User: Here is the target, a cyanobacterial thioredoxin: MVLSVNERTFKQEVLESSTPVLVHFWAPWCGLCRLISPILIRFQAESGQNVKLVSINADESLKLANTYRLTTLPTLILFEHGQVVHRLEGFHGRDDLQKAIKKMMLSTLVTTV
And the starting minibinder: NRAQRRLVRRAKRIVRDLKREYLAKFPEAMSHFLAAYNRIMRRIANGDPEAHEDLAVHLRLPLKTFPPGYQ

Predicted starting complex, target first:
């Protein structure tokens, strides 16, 4: 289960979170976004709750898409204590997505162990 | 204003080109995209002062996102 976040809940669920938050910006017309969702859900389950996963529908939260200067979808942003600490975007395919996510999460998990 | 009119003309051109290339290949995705685009265009017609910026953001995303999965 991925928490859906929008402009009304973003401050509370992302910026004020005591847990690192991985934000997935998506849209219904983004096919690659559908392919990435199972990967993110599996990762959240494997992380043991060390990272909070949320999703934001960019079509419904265009102000947030503009604030974080999105140019492609999917875009993944990792927040810690209200600050951006990683940004992944510009994926060219499924393998590129899987490698980037694994690399980011290994650096995060290693640091916290 | 002139910049806003230019944005709307560019938006219509971009949407036309996306339909031409992707509507037959990805009809469900295009339906979702067009629904969001049409909602923004209706806000523009109703004088919403934030709608032009939202239009620019909405159109920027597909230039590097479509086709699904490979841009």
């Amino acid at each position: 289960m991925v928490l859906s976040v929008n402009e009304r809940t973003f401050k509370q669920e992302v910026l004020e979170s005591s847990t690192p938050v991985l934000v997935h910006f998506w849209a219904p017309w983004c096919g690659l976004c559908r392919l990435i969702s199972p990967i993110l859900i599996r990762f959240q389950a494997e992380s043991g709750q060390n990272v909070k996963l949320v999703s934001i529908n960019a079509d419904e939260s265009l102000k947030l898409a503009n604030t974080y200067r999105l140019t492609t979808l999917p875009t993944l942003i990792l927040f810690e204590h209200g600050q951006v600490v990683h940004r992944l975007e510009g994926f060219h395919g499924r393998d590129d997505l899987q490698k980037a996510i694994k690399k980011m999460m290994l650096s995060t998990l290693v640091t916290t162990v | 204003n002139r910049a806003q009119r230019r944005l709307v003309r560019r938006a219509k051109r971009i949407v036309r080109d996306l339909k031409r290339e992707y509507l037959a290949k990805f009809p469900e995705a295009m339906s979702h995209f067009l629904a969001a685009y049409n909602r923004i265009m209706r806000r523009i017609a109703n004088g919403d002062p934030e709608a032009h910026e939202d239009l620019a953001v909405h159109l920027r995303l597909p230039l590097k996102t479509f086709p699904p999965g490979y841009q």
Where do they meet?

Expert: The binder's second and third helices cover the target's loop residues Pro28, Trp29, Cys30 and Leu70 to Leu73, and a helical stretch bearing Asp59, Leu62, Lys63, Ala65 and Asn66. All structures and binding effects here, however plausible, are computed rather than measured.

User: What does round one's substitution, p.Arg60Asn, do?

Expert: It ranks worse than the start, which remains the incumbent. Arg60, in helix 3, hydrogen-bonds to the backbone of target Leu70. Asparagine, probably too short for that, only grazes target Thr71.

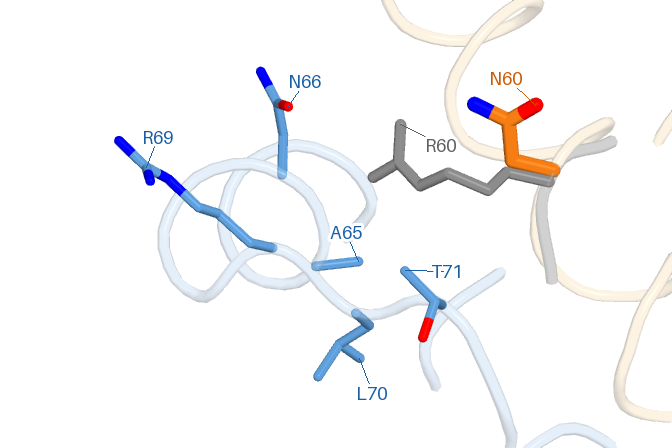
p.Arg60Asn near target Leu70 and Thr71, with the old side chain gray, the new one orange and target residues blue. Throughout, dashed lines are the polar contacts of just the one model drawn; only those that persist from model to model count as bonds in the text.

User: And p.His58Leu, in the same helix?

Expert: Predicted affinity increases, making this the incumbent. Histidine hydrogen-bonds to target Asp59 and rests against target Leu62; leucine keeps only the latter contact. A better hydrophobic fit seems to outweigh the lost bond.

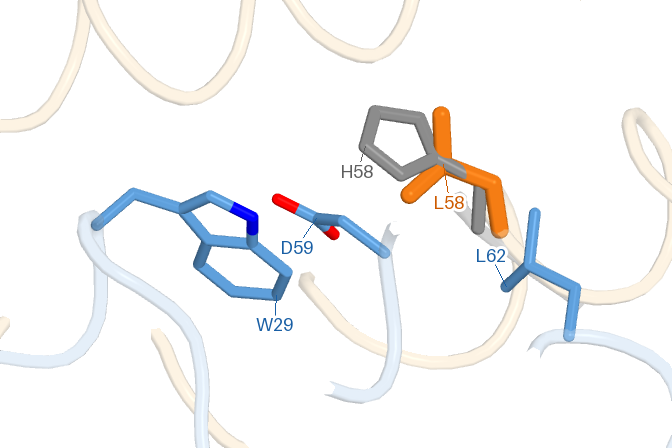
p.His58Leu with target Trp29, Asp59 and Leu62.

User: What about p.Phe33Glu, in helix 2?

Expert: Computed binding goes down sharply, and the complex cannot be modelled reliably. Phe33 lies against target Trp29, whose large ring is probably a poor partner for a carboxylate. Phenylalanine stays.

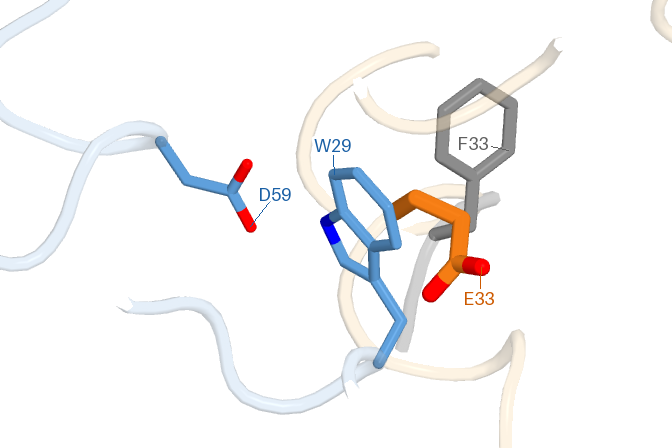
p.Phe33Glu, overlaid on the incumbent's pose, near target Trp29 and Asp59.

User: How do p.His32Lys and p.Lys64Arg fare together?

Expert: The pair ranks better, and both carry forward. In helix 2, Lys32 keeps histidine's contacts with target Pro28 and Trp29, though it nears the like-charged target Arg34. In helix 3, Arg64 retains the backbone hydrogen bond to target Thr72 and adds a hydrogen bond to Thr71. That may help, but neither substitution can be credited separately.

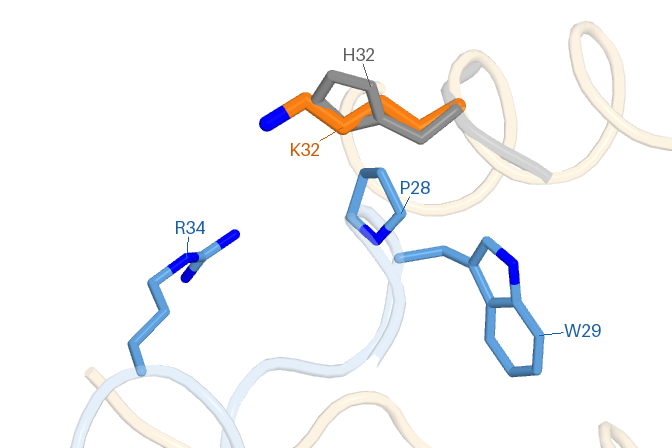
p.His32Lys with target Pro28, Trp29 and Arg34.

User: And p.Arg39Tyr with p.Glu50Arg?

Expert: Predicted affinity decreases, so both are dropped. Position 39, in helix 2, loses a faint contact with target Asp59. Position 50, in helix 3, trades its salt bridge with target Lys63 for one with target Glu7, and binder Asp54 loses its Lys63 bridge too. Leaving that lysine unpaired may be the cost.

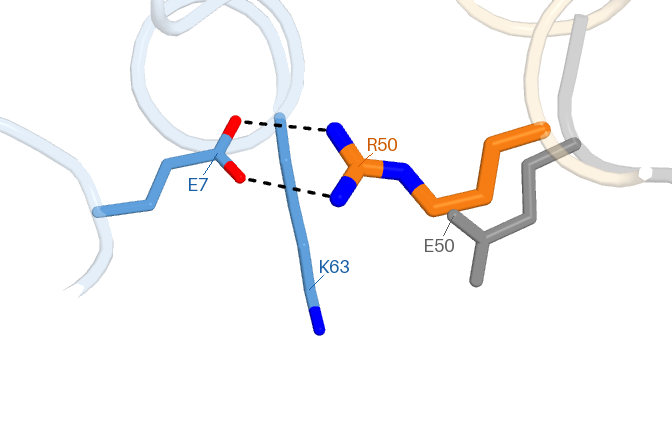
p.Glu50Arg with target Glu7 and Lys63.

User: What happens with p.Leu58Pro plus p.Leu61Phe?

Expert: They rank far worse, with no trustworthy bound arrangement, and both leucines stay. Leu58 meets target Leu62, while Leu61 nestles among target Trp29 and Leu70 to Leu73. Proline could distort helix 3, phenylalanine could crowd the site, or both.

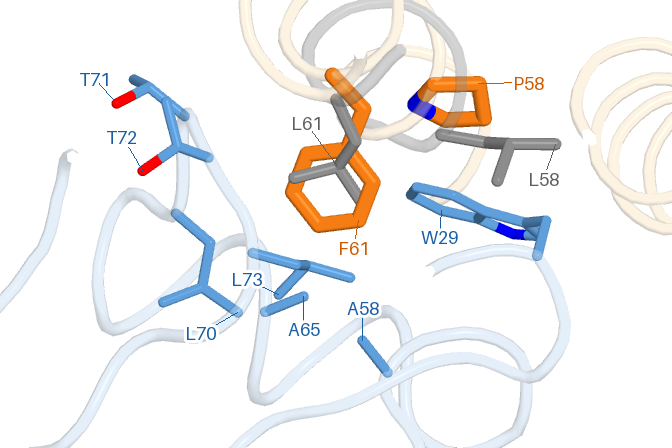
p.Leu58Pro and p.Leu61Phe near target Trp29 and Leu70 to Leu73.

User: What about p.Asp54Trp, in helix 3?

Expert: Computed binding goes down steeply, so aspartate stays. Tryptophan still touches target Leu62 and Lys63 but cannot form aspartate's salt bridge to the lysine. Binder Glu50 loses its bridge as well, suggesting that the bulky ring disrupts this charged patch.

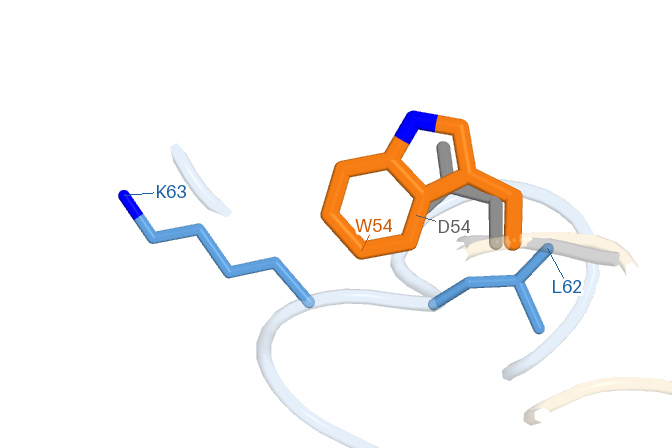
p.Asp54Trp with target Leu62 and Lys63.

User: And p.Phe33Val with p.Glu50Tyr?

Expert: This pair ranks far below the incumbent. Val33 still meets target Trp29, with less surface to offer. Tyr50 makes no lasting target contact, and both salt bridges to target Lys63 vanish. Either substitution could be responsible.

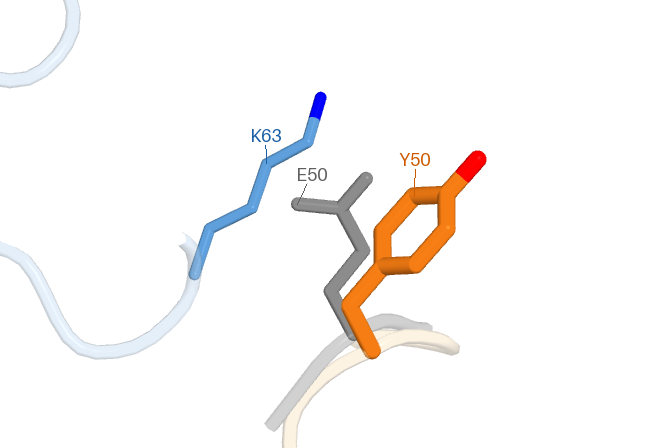
p.Glu50Tyr near target Lys63.

User: How does p.Phe66Met do, in the loop after helix 3?

Expert: Predicted affinity decreases, and the incumbent stands. Phenylalanine sits against target Trp29, whereas methionine only brushes it. A flexible chain probably supports the tryptophan less well than this ring does.

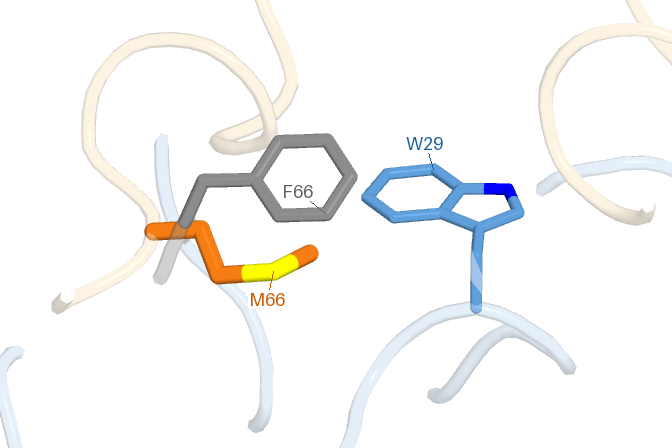
p.Phe66Met with target Trp29.

User: Further along that loop, p.Pro67Leu with p.Gly69Gln?

Expert: They rank worse and are discarded. Neither original residue holds the target steadily, nor does Leu67, and Gln69 just skims target Leu32. Binder Arg64 loses its backbone bond to target Thr72, and binder Thr65 its packing against target Leu73. Replacing proline and glycine may reshape the loop and disturb the helix end.

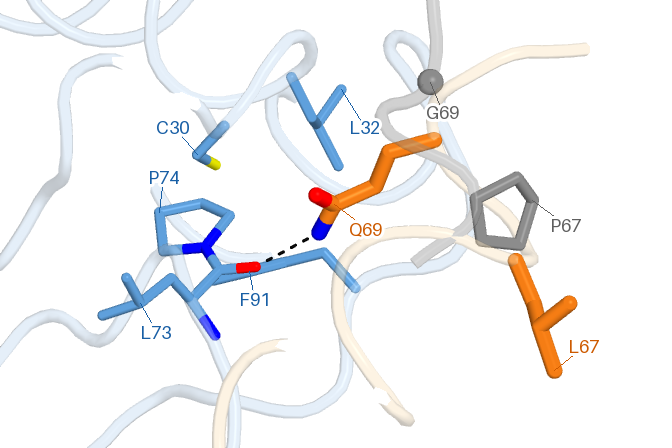
p.Pro67Leu and p.Gly69Gln near target Leu32, Leu73 and Phe91.

User: What does p.Leu58Val do?

Expert: Computed binding goes down, so leucine stays. Valine still contacts target Leu62, but binder Arg64 loses its hydrogen bond to target Thr71. Being shorter and less suited to helices, valine may seat helix 3 less well.

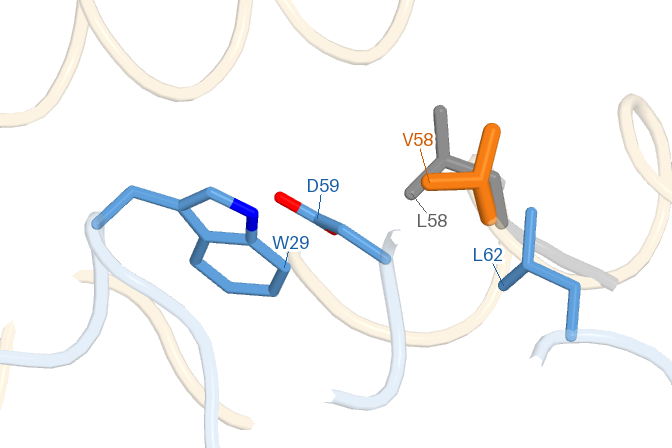
p.Leu58Val with target Trp29, Asp59 and Leu62.

User: And its neighbor, p.Val57His?

Expert: It ranks far worse, leaving valine in place. Valine fits against target Leu62, Ala65 and Asn66. Histidine loses Ala65 and gains a hydrogen bond to Asn66, while binder Glu53 loses its own bond to that residue. The spot seems to suit something compact and nonpolar.

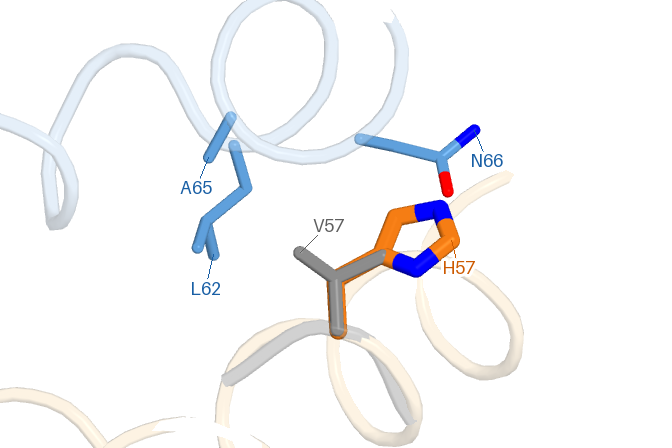
p.Val57His with target Leu62, Ala65 and Asn66.

User: What about p.Asp54Leu with p.Phe66Tyr?

Expert: Predicted affinity decreases greatly, and neither is kept. Leu54 touches target Leu62 and Lys63 without the salt bridge. Tyr66 leaves target Trp29 and only grazes Leu73. Binder Leu61 loses target Thr72, and binder Arg64 loses its bonds to target Thr71 and Thr72. The blame cannot be divided between the two.

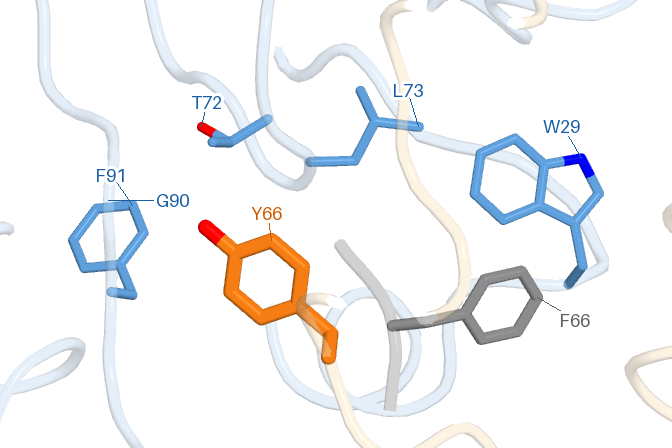
p.Phe66Tyr near target Trp29, Thr72 and Leu73.

User: And p.Leu61Ala?

Expert: Computed binding goes down a long way, so leucine remains. Of its partners, target Trp29 and Leu70 to Leu73, alanine keeps only Thr71. Binder Leu58 and Arg64 also lose their hold, suggesting that Leu61 anchors helix 3.

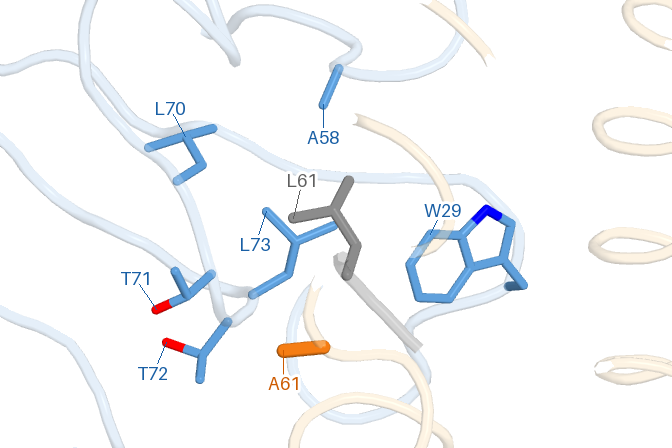
p.Leu61Ala with target Trp29 and Leu70 to Leu73.

User: How about p.Asp54Glu with p.Tyr70Gly?

Expert: The ranking is essentially unchanged, and the incumbent stays. Glu54 keeps target Leu62 but loses the Lys63 salt bridge, while binder Arg43 is no longer close to that like-charged lysine, which may compensate. In the tail, Tyr70 only brushes target Gly31 and Leu32, and glycine just Leu32. So the bridge at 54 may be dispensable when the residue stays acidic.

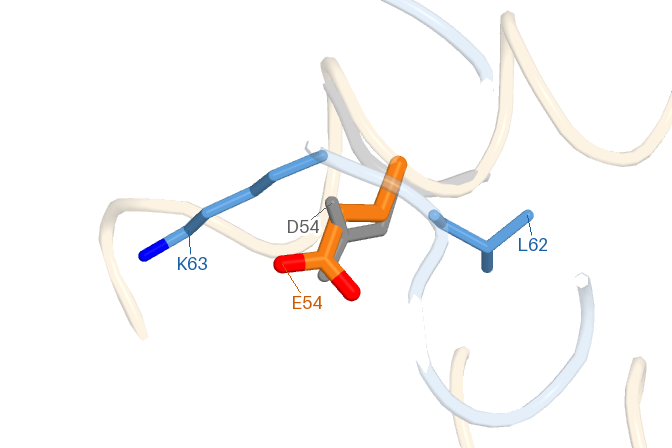
p.Asp54Glu with target Leu62 and Lys63.

User: What does p.Pro62Phe do, in helix 3?

Expert: Predicted affinity increases, giving a new incumbent. Proline makes only glancing contact with target Trp29, whereas phenylalanine settles against it. Aromatic packing, and perhaps a more regular helix, appear to outweigh losses elsewhere: binder Val57 leaves target Ala65, binder Arg60 loses a hydrogen bond to target Asn66, and binder Arg64 now touches target Thr71 without bonding to it.

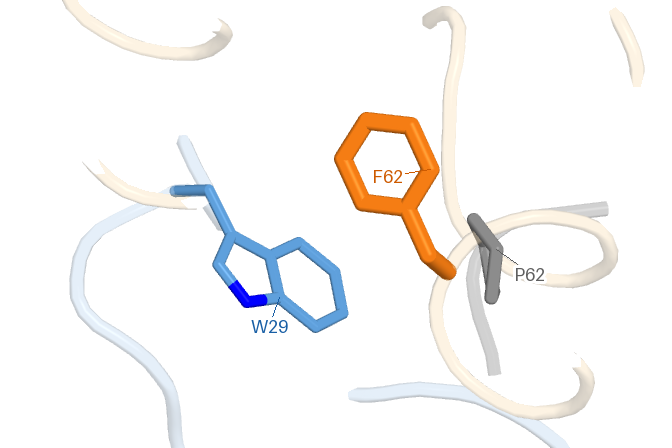
p.Pro62Phe with target Trp29.

User: And p.Phe62Trp?

Expert: It ranks worse, so phenylalanine stays. Both rings lie against target Trp29, and the contacts do not explain the difference.

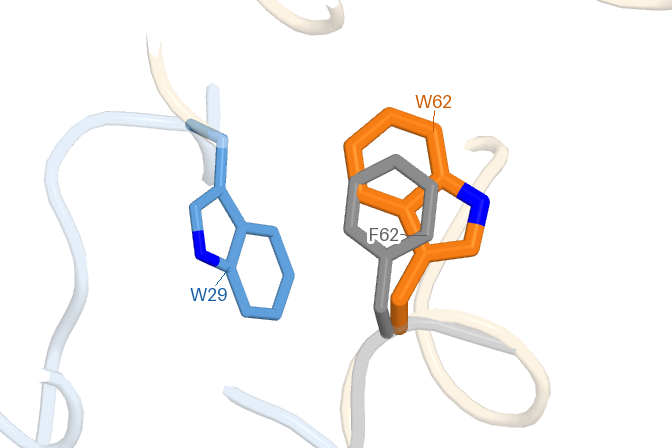
p.Phe62Trp with target Trp29.

User: Which design is best overall?

Expert: The one carrying p.His32Lys, p.His58Leu, p.Pro62Phe and p.Lys64Arg. It ranks far better than the start, with a confidently predicted interface.
Its sequence: NRAQRRLVRRAKRIVRDLKREYLAKFPEAMSKFLAAYNRIMRRIANGDPEAHEDLAVLLRLFLRTFPPGYQ

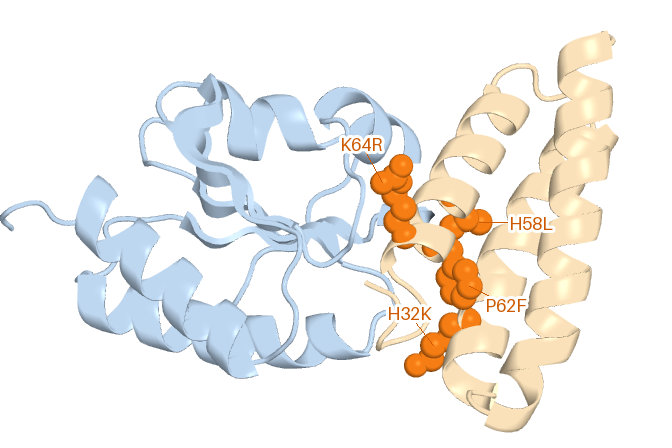
The final complex, target pale blue and binder pale orange, with side chains that differ from the start as orange spheres.

User: What does this target want from a binder?

Expert: The predictions favor enclosing target Trp29, chiefly with binder Phe33, Leu61 and Phe62, joined by Ala29, Lys32 and Thr65. Leu61 also reaches the target's Leu70 to Leu73 loop, where binder Thr65 hydrogen-bonds to the Leu73 backbone. Against target Leu62, they favor a compact valine at binder position 57 and leucine at 58. Near target Lys63, they favor acidic side chains at binder positions 50 and 54. Binder Arg60 and Phe66 are worth keeping, though neither is a main contact in the final model, while Lys32 and Arg64 are supported only as a pair.

The predictions disfavor an acid at binder position 33, shrinking 58 or 61, histidine at 57, and tryptophan at 54 or 62. On evidence from paired substitutions only, they also discourage removing the acid at 50, putting proline at 58, and replacing the loop's Pro67 and Gly69.